Biochemist: The target is peanut's Replication protein A 70 kDa DNA-binding subunit B/D first OB fold domain-containing protein.

Target sequence: MPHPFDMISKMHPPREAWKLKVRVLRPCVVPSFGNHEVPNSIEMILLDEHCEKIQATVKKQLLNRFRDHIVEGQVYRMAYFTVVSNHGSYRVTSHEFKLVFLHQTTVIAVDEDVIPKT

Starting nanobody, numbered sequentially: QVQLAETGGGLVQPGGARTLSCAASESSSNIYAMGWYRQAPGKPRELVAEIDRNGRTLYGDSLKGRFTISRDNAANTVNLQMNNLAPEDTALYYCNAERIRRRSDGDYWGQGTQVTVSS

Co-folded model of the target and the binder:
């Protein structure tokens, strides 16, 4: 049966209409540089059924929307991302790109699938 | 068990338009999204368009805004309006209903309806 989800290995800018089925690995709330009690972002790794990994970021403006819905180890159907170059000093995957969540990004928990637990 | 019935395929001239329809035999609470995939000979099946239960749409890259998906909830039907068709749009078009399910169950799929854009 053909797979309806996009492969992480094929992701590229400037397309934003990606549909992924992924497990969330190592989500972490990164504090603001000058005030560690104020959150700045959520950083995470997304893993697909083809064992490919990509870094993903929820920026400060969207934290309240996504913070309580992202659970380590949970598999999600996610869609809509900005895809950007993975050039920052905090690079935790070998993928040339990373994902940035958008206001329109959807995150829906799904039952466990064949995706590795890592 | 949900059955999906496609209609609207056929032969069309370049630049033409066509509407595909997919009727579901019943609604189901485990269906998250319905939509269309297509497969040209020798190519993998690719997303054309989908619409989720909240009305949010997702389109494949190659469509350049020429296609529009809509849902008629009263009829359990999704429609794909295809405009300015070109030979590269020739494919077997499949209706799909995406389920949020455990790993052994697949999506629901229609039998497919052929769209052929003659050059």

Structural biologist: All structures and binding effects here are computed predictions, not experimental findings.

Biochemist: What do E50G and Y59H in CDR2 do, together with D107W in CDR3?

Structural biologist: Predicted affinity is lower. Neither this variant nor the starting design is placed reliably on the target, so contacts cannot explain why.

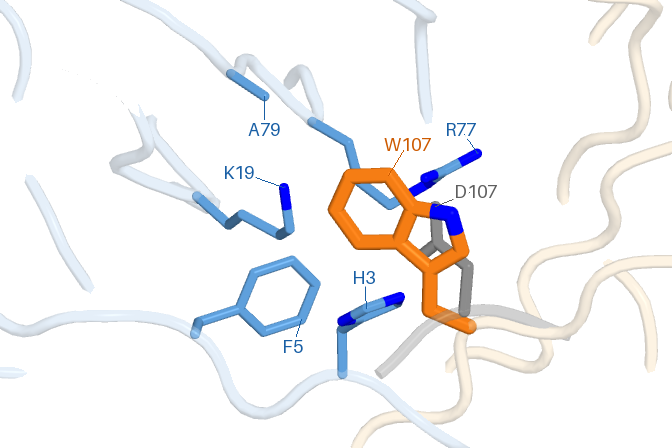
D107W near target His3, Phe5, Lys19 and Arg77, with the old side chain gray, the new one orange and target residues blue. Only one of the repeated predictions is pictured each time, with dashes for its possible hydrogen bonds; a bond that most other predictions lack is treated as absent in the text.

Biochemist: And Y32H, in CDR1?

Structural biologist: It scores below the start. Histidine offers a smaller, more polar ring, but the docking remains too uncertain to say what it touches.

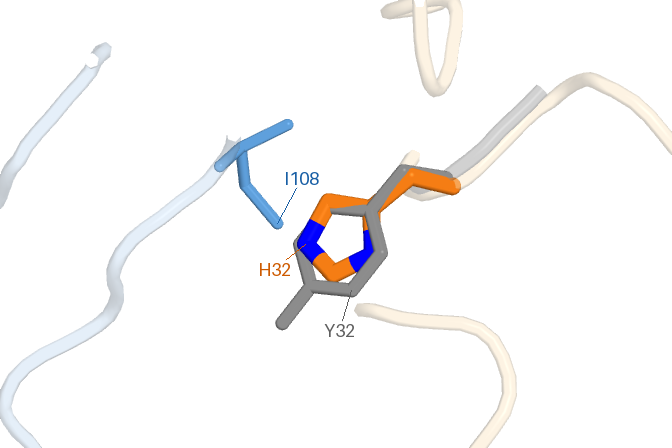
Y32H with target Ile108.

Biochemist: What about E98H in CDR3?

Structural biologist: That is a poorer predicted binder than the start. It removes a negative charge, though there is still no trustworthy complex to interpret.

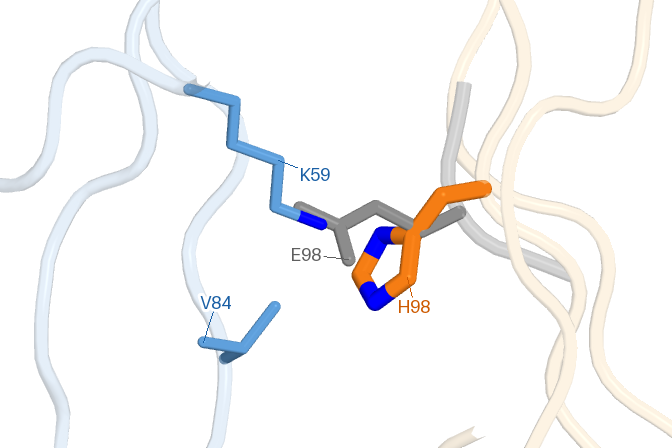
E98H with target Lys59 and Val84.

Biochemist: How does N30R in CDR1 fare?

Structural biologist: Predicted affinity is about the same. The added positive charge leaves the binding mode unresolved, and the start remains the best design so far.

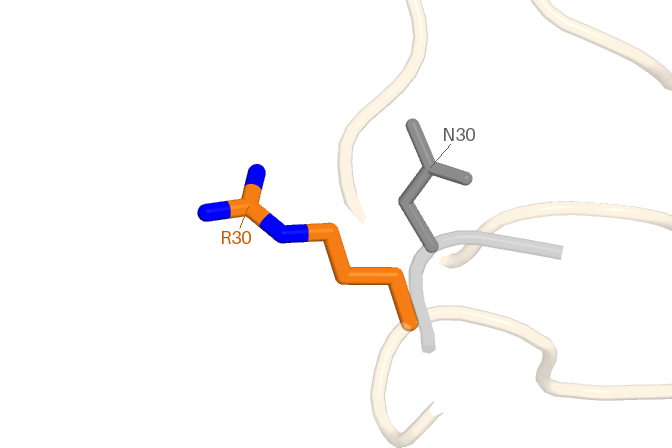
N30R, with no target residue close enough to draw.

Biochemist: The next round combines R56N and L58F in CDR2 with D105Y in CDR3.

Structural biologist: It scores above the start, and all three changes carry forward. A credible complex now emerges. The binder's Phe58 lies against target Ala17 and Tyr80, its Tyr105 against target Phe5 and Val110, and its Asn56 grazes target Gln104. The new rings plausibly suit these largely nonpolar patches, but no change can be credited individually.

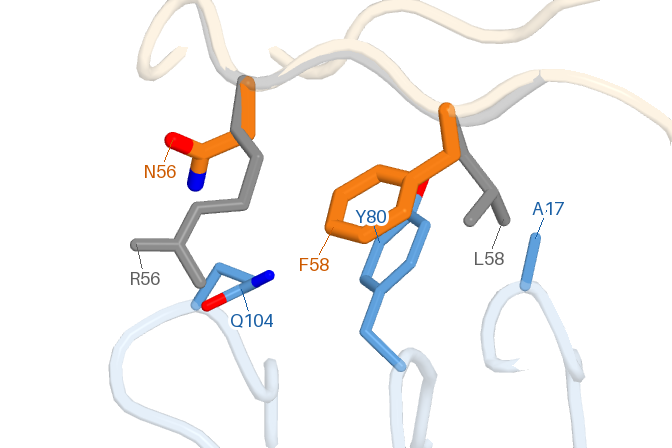
L58F and R56N with target Ala17, Tyr80 and Gln104.

Biochemist: What does R99D in CDR3 do to that design?

Structural biologist: Predicted affinity is far lower, and the complex is no longer well defined. The binder's Arg99 has no consistent target partner, so contacts don't explain this. Reversing its charge might disturb the loop's shape.

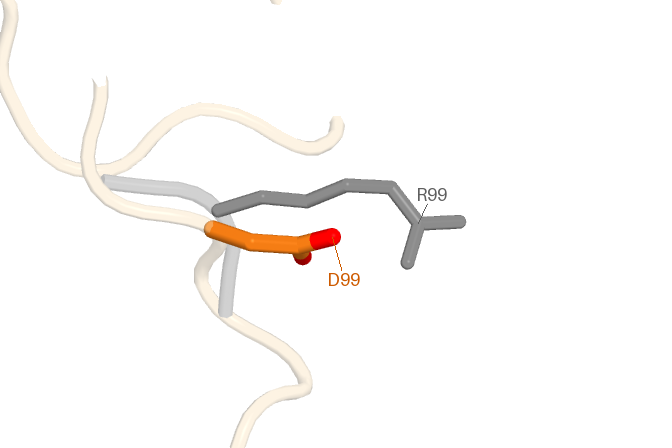
R99D, with no target residue within drawing range.

Biochemist: And R53K in CDR2?

Structural biologist: It scores level with the best design so far and is not kept. The binder's Arg53 only brushes target Ile108, and lysine gives up that touch. Elsewhere, binder Tyr37 gains packing and a hydrogen bond with target His3, to no net predicted benefit.

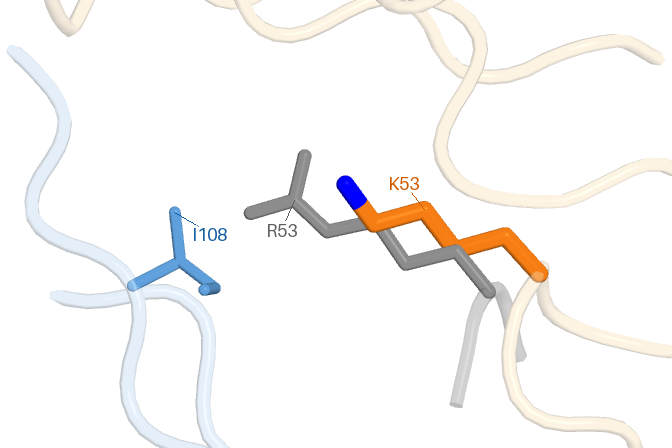
R53K with target Ile108.

Biochemist: What happens with I100R in CDR3?

Structural biologist: The variant is a much poorer predicted binder, with no dependable placement. The binder's Ile100 rests against target Arg77, Ile108 and Val110. Arginine would bring a positive charge onto hydrophobic side chains and beside another arginine, a likely mismatch on both counts.

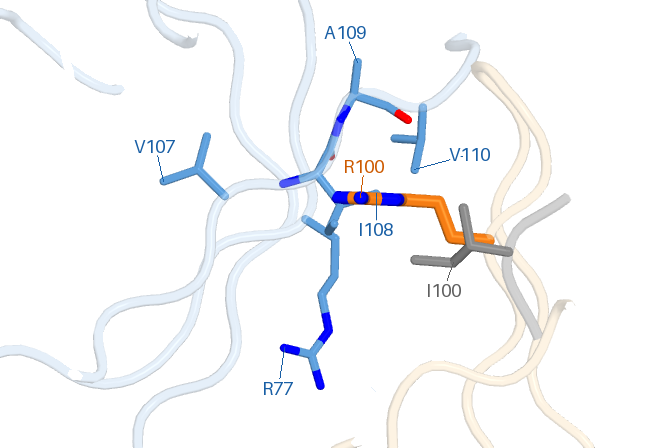
I100R with target Arg77, Ile108 and Val110.

Biochemist: How about N96G, R103W and D107L, all in CDR3?

Structural biologist: Together they score far below the best design so far, and the docking becomes uncertain. Before the changes, binder Arg103 hydrogen-bonds to target Gln74, lies along Ala109 and Val110, and holds Asp111 through a salt bridge and a backbone hydrogen bond. Tryptophan cannot supply that charge pairing. However, binder Asp107 against target Pro4 and binder Asn96 at the edge of target Lys19 are also replaced, so the cause isn't isolated.

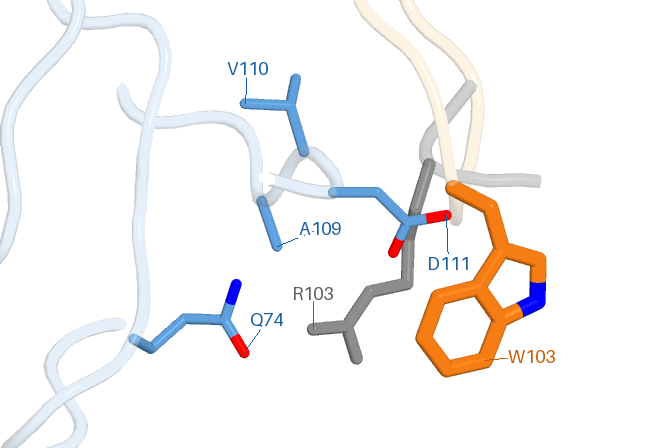
R103W with target Gln74, Ala109, Val110 and Asp111.

Biochemist: And F58I in CDR2, with E98Y and Y105L in CDR3?

Structural biologist: Predicted affinity is much lower, and no reliable complex remains. The binder's Glu98 forms salt bridges with target Lys19 and Arg77, which neutral tyrosine cannot do. The binder also loses the rings covering target Ala17 and Tyr80, and Phe5 and Val110. Any of these losses could matter.

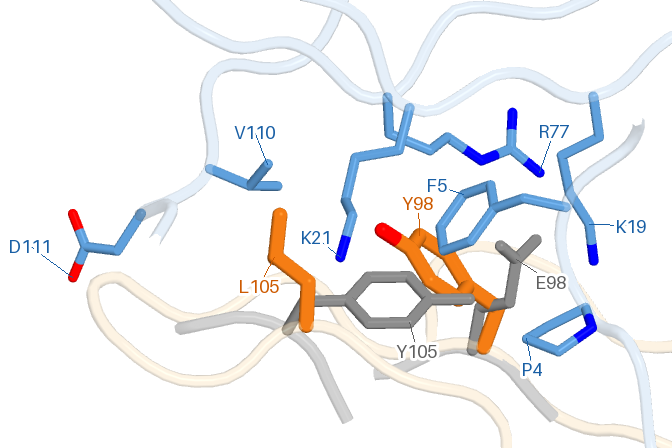
E98Y and Y105L with target Phe5, Lys19, Arg77 and Val110.

Biochemist: What about N54D in CDR2?

Structural biologist: This is a better predicted binder and becomes the best design so far. Contacts don't account for it: neither side chain steadily engages the target, while binder Phe58 loses its packing on target Ala17 and binder Ile100 its packing on target Arg77. The negative charge may complement the basic surface around Arg77 from a distance.

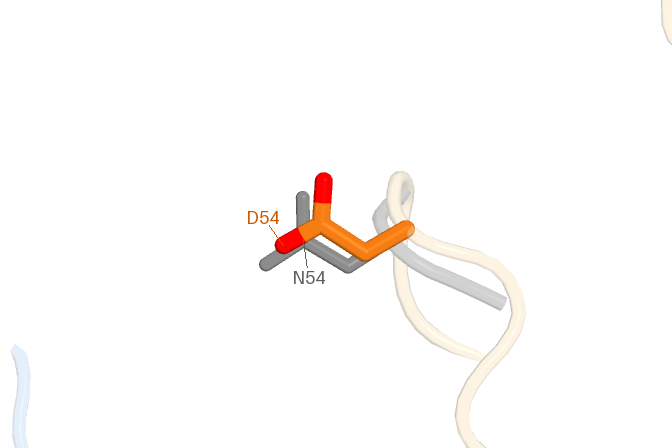
N54D, with no target residue near enough to show.

Biochemist: Next come D52L in CDR2 and G106Y in CDR3.

Structural biologist: Predicted affinity is higher, so both changes stay. Binder Leu52 lightly touches target Arg77 and Thr106, where aspartate had no lasting contact. Binder Tyr106, like the glycine before it, has no steady partner, but framework Trp109 now settles against target Met1. Extra nonpolar contact or a stiffer CDR3 might help, and this round cannot separate them.

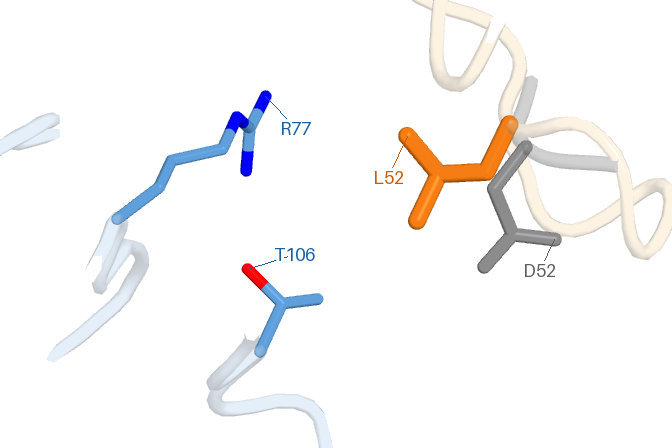
D52L with target Arg77 and Thr106.

Biochemist: What do L52K in CDR2, and R102Q and R103P in CDR3, do?

Structural biologist: They score well below the best design so far, leaving the placement in doubt. Proline removes the binder arginine that reaches target Gln74 and lines Ala109 through Asp111, and it has no backbone NH to donate. Binder Lys52 could also be repelled by target Arg77, whereas binder Arg102 has only a glancing contact with target Asp111 to lose. These are suspects rather than proven causes.

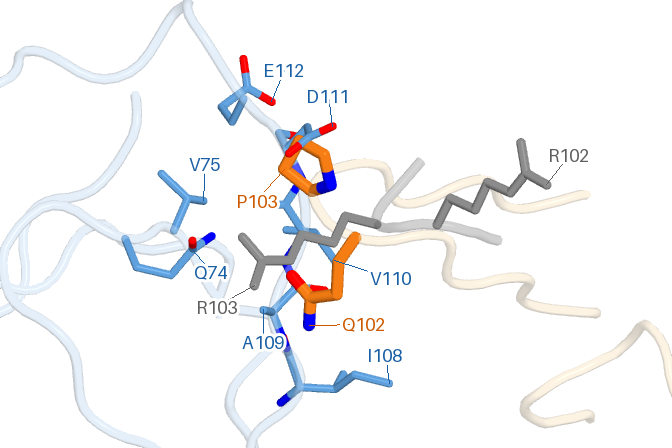
R103P and R102Q with target Gln74, Ala109, Val110 and Asp111.

Biochemist: And A33S in CDR1 with R102N in CDR3?

Structural biologist: Predicted affinity is essentially unchanged, and neither is adopted. Old and new side chains alike just skim the target, position 33 at Arg77 and position 102 at Asp111. That suggests the binder's Arg102 is dispensable.

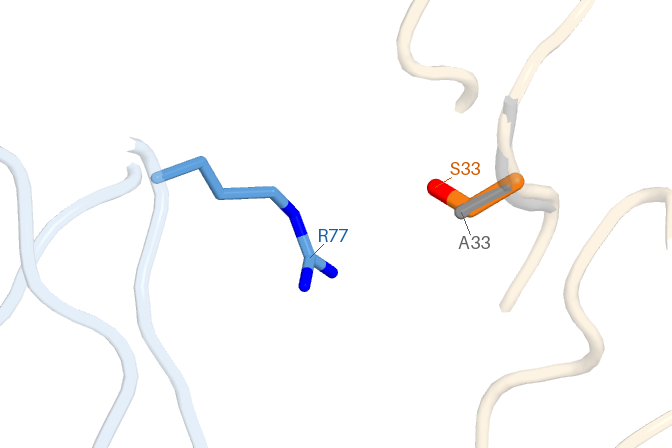
A33S with target Arg77.

Biochemist: What about Y32F and A33V in CDR1, plus F58L in CDR2?

Structural biologist: That makes a far poorer predicted binder. Binder Phe32 keeps target Ile108 but loses the Arg77 contact that tyrosine makes, while binder Val33 still only grazes Arg77. Binder Leu58 retains target Tyr80 but misses Gln104 and Thr106, which phenylalanine covers in the best design so far. Binder Leu47 and Glu50 also lose their hold on Tyr80, including Glu50's hydrogen bond. The changes seem to loosen a shared patch, though their separate contributions are unknown.

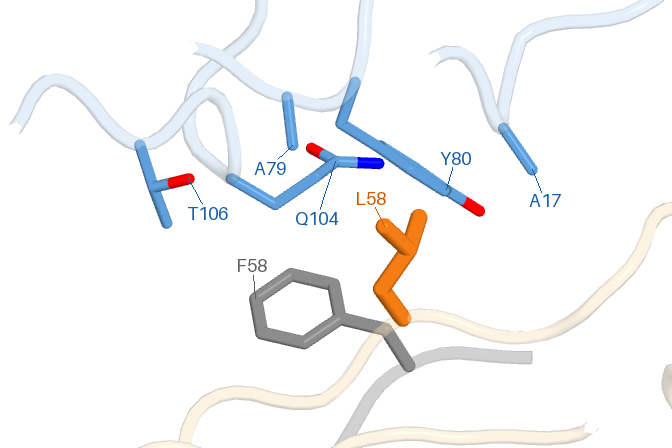
F58L with target Tyr80, Gln104 and Thr106.

Biochemist: How does Y32E in CDR1 fare?

Structural biologist: Predicted affinity is far lower. Glutamate might seem a natural partner for target Arg77, but it makes no stable contact, and tyrosine's packing on Arg77 and Ile108 disappears. The binder shifts: its Glu50 loses a salt bridge to target Arg77, its Leu47 leaves target Tyr80, and its Arg45 leaves target Pro2.

New contacts don't compensate, although binder Leu52 meets target Tyr80, binder Phe58 meets target Glu16, and binder Asp61 forms a salt bridge with target Arg15. Taken with the histidine and phenylalanine variants, this suggests that tyrosine's full shape suits position 32.

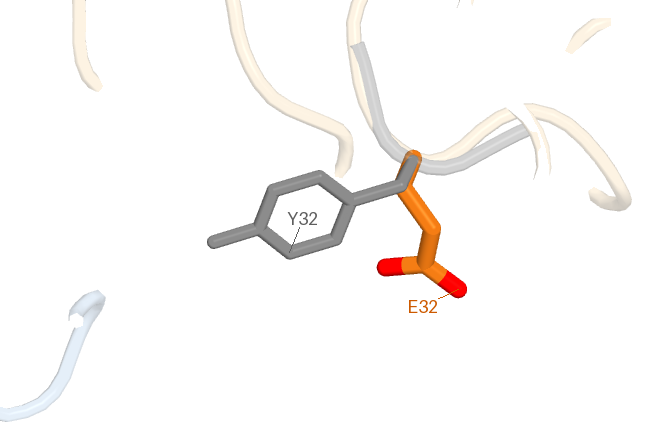
Y32E, with no target residue close enough to draw.

Biochemist: And R103P with Y105R, both in CDR3?

Structural biologist: The pair scores far below the best design so far, with no convincing complex. Binder Arg103's contacts with target Gln74 and Ala109 through Asp111 are again at stake, and a charge replaces the ring lying on target Phe5 and Val110. Every variant lacking Arg103 does badly, but each carries other changes too.

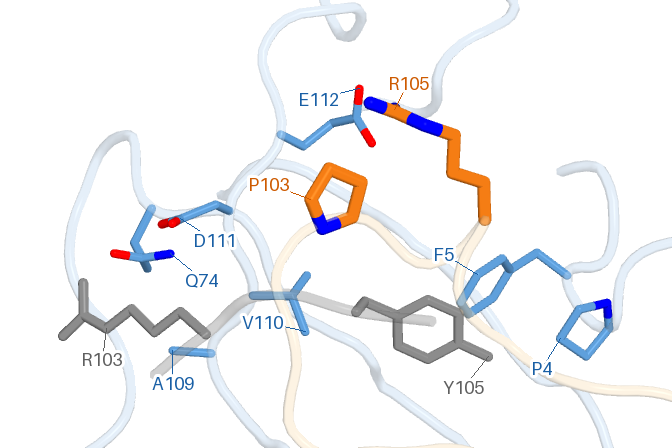
R103P and Y105R with target Phe5, Gln74, Val110 and Asp111.

Biochemist: Which design comes out best overall?

Structural biologist: The one carrying D52L, N54D, R56N, L58F, D105Y and G106Y. It is a far better predicted binder than the start, with a confidently modelled interface.

Final sequence: QVQLAETGGGLVQPGGARTLSCAASESSSNIYAMGWYRQAPGKPRELVAEILRDGNTFYGDSLKGRFTISRDNAANTVNLQMNNLAPEDTALYYCNAERIRRRSYYDYWGQGTQVTVSS

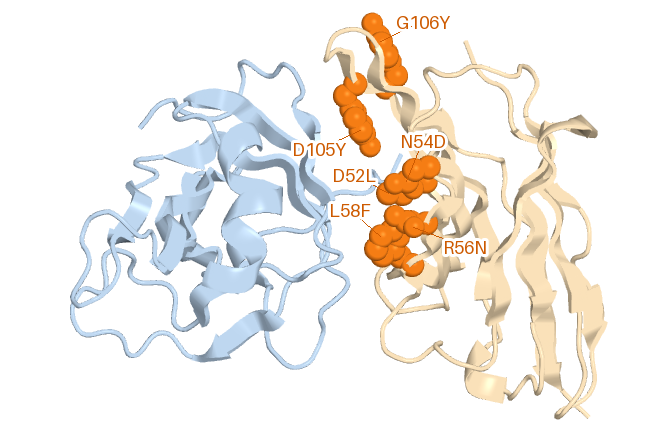
The final complex, with the target pale blue, the binder pale orange and side chains that differ from the start as orange spheres.

Biochemist: So what does this target want from a binder?

Structural biologist: The predictions favor acidic side chains facing its Lys19 and Arg77, supplied by binder Glu50 and Glu98, with packing around them. They favor tyrosine at binder position 32 against target Arg77 and Ile108, and hydrophobic Ile100 against target Ile108 and Val110. Aromatic rings appear to suit position 58, over target Tyr80, Gln104 and Thr106, and position 105, over target Phe5 and Val110. Binder Arg103 fits along the stretch ending at target Asp111. Support for those last three positions comes from combined changes.

The framework takes part too. Binder Tyr37, Arg45 and Trp109 hold the target's N-terminal residues, Leu47 meets target Tyr80, and Asp61 hydrogen-bonds to the backbone of target Glu16 and Ala17.

The predictions argue against charge at binder positions 32 and 100, against aspartate replacing Arg99, and, less directly, against removing Glu98, Arg103 or the rings at 58 and 105. Peripheral positions 53 and 102 appear to tolerate modest polar changes.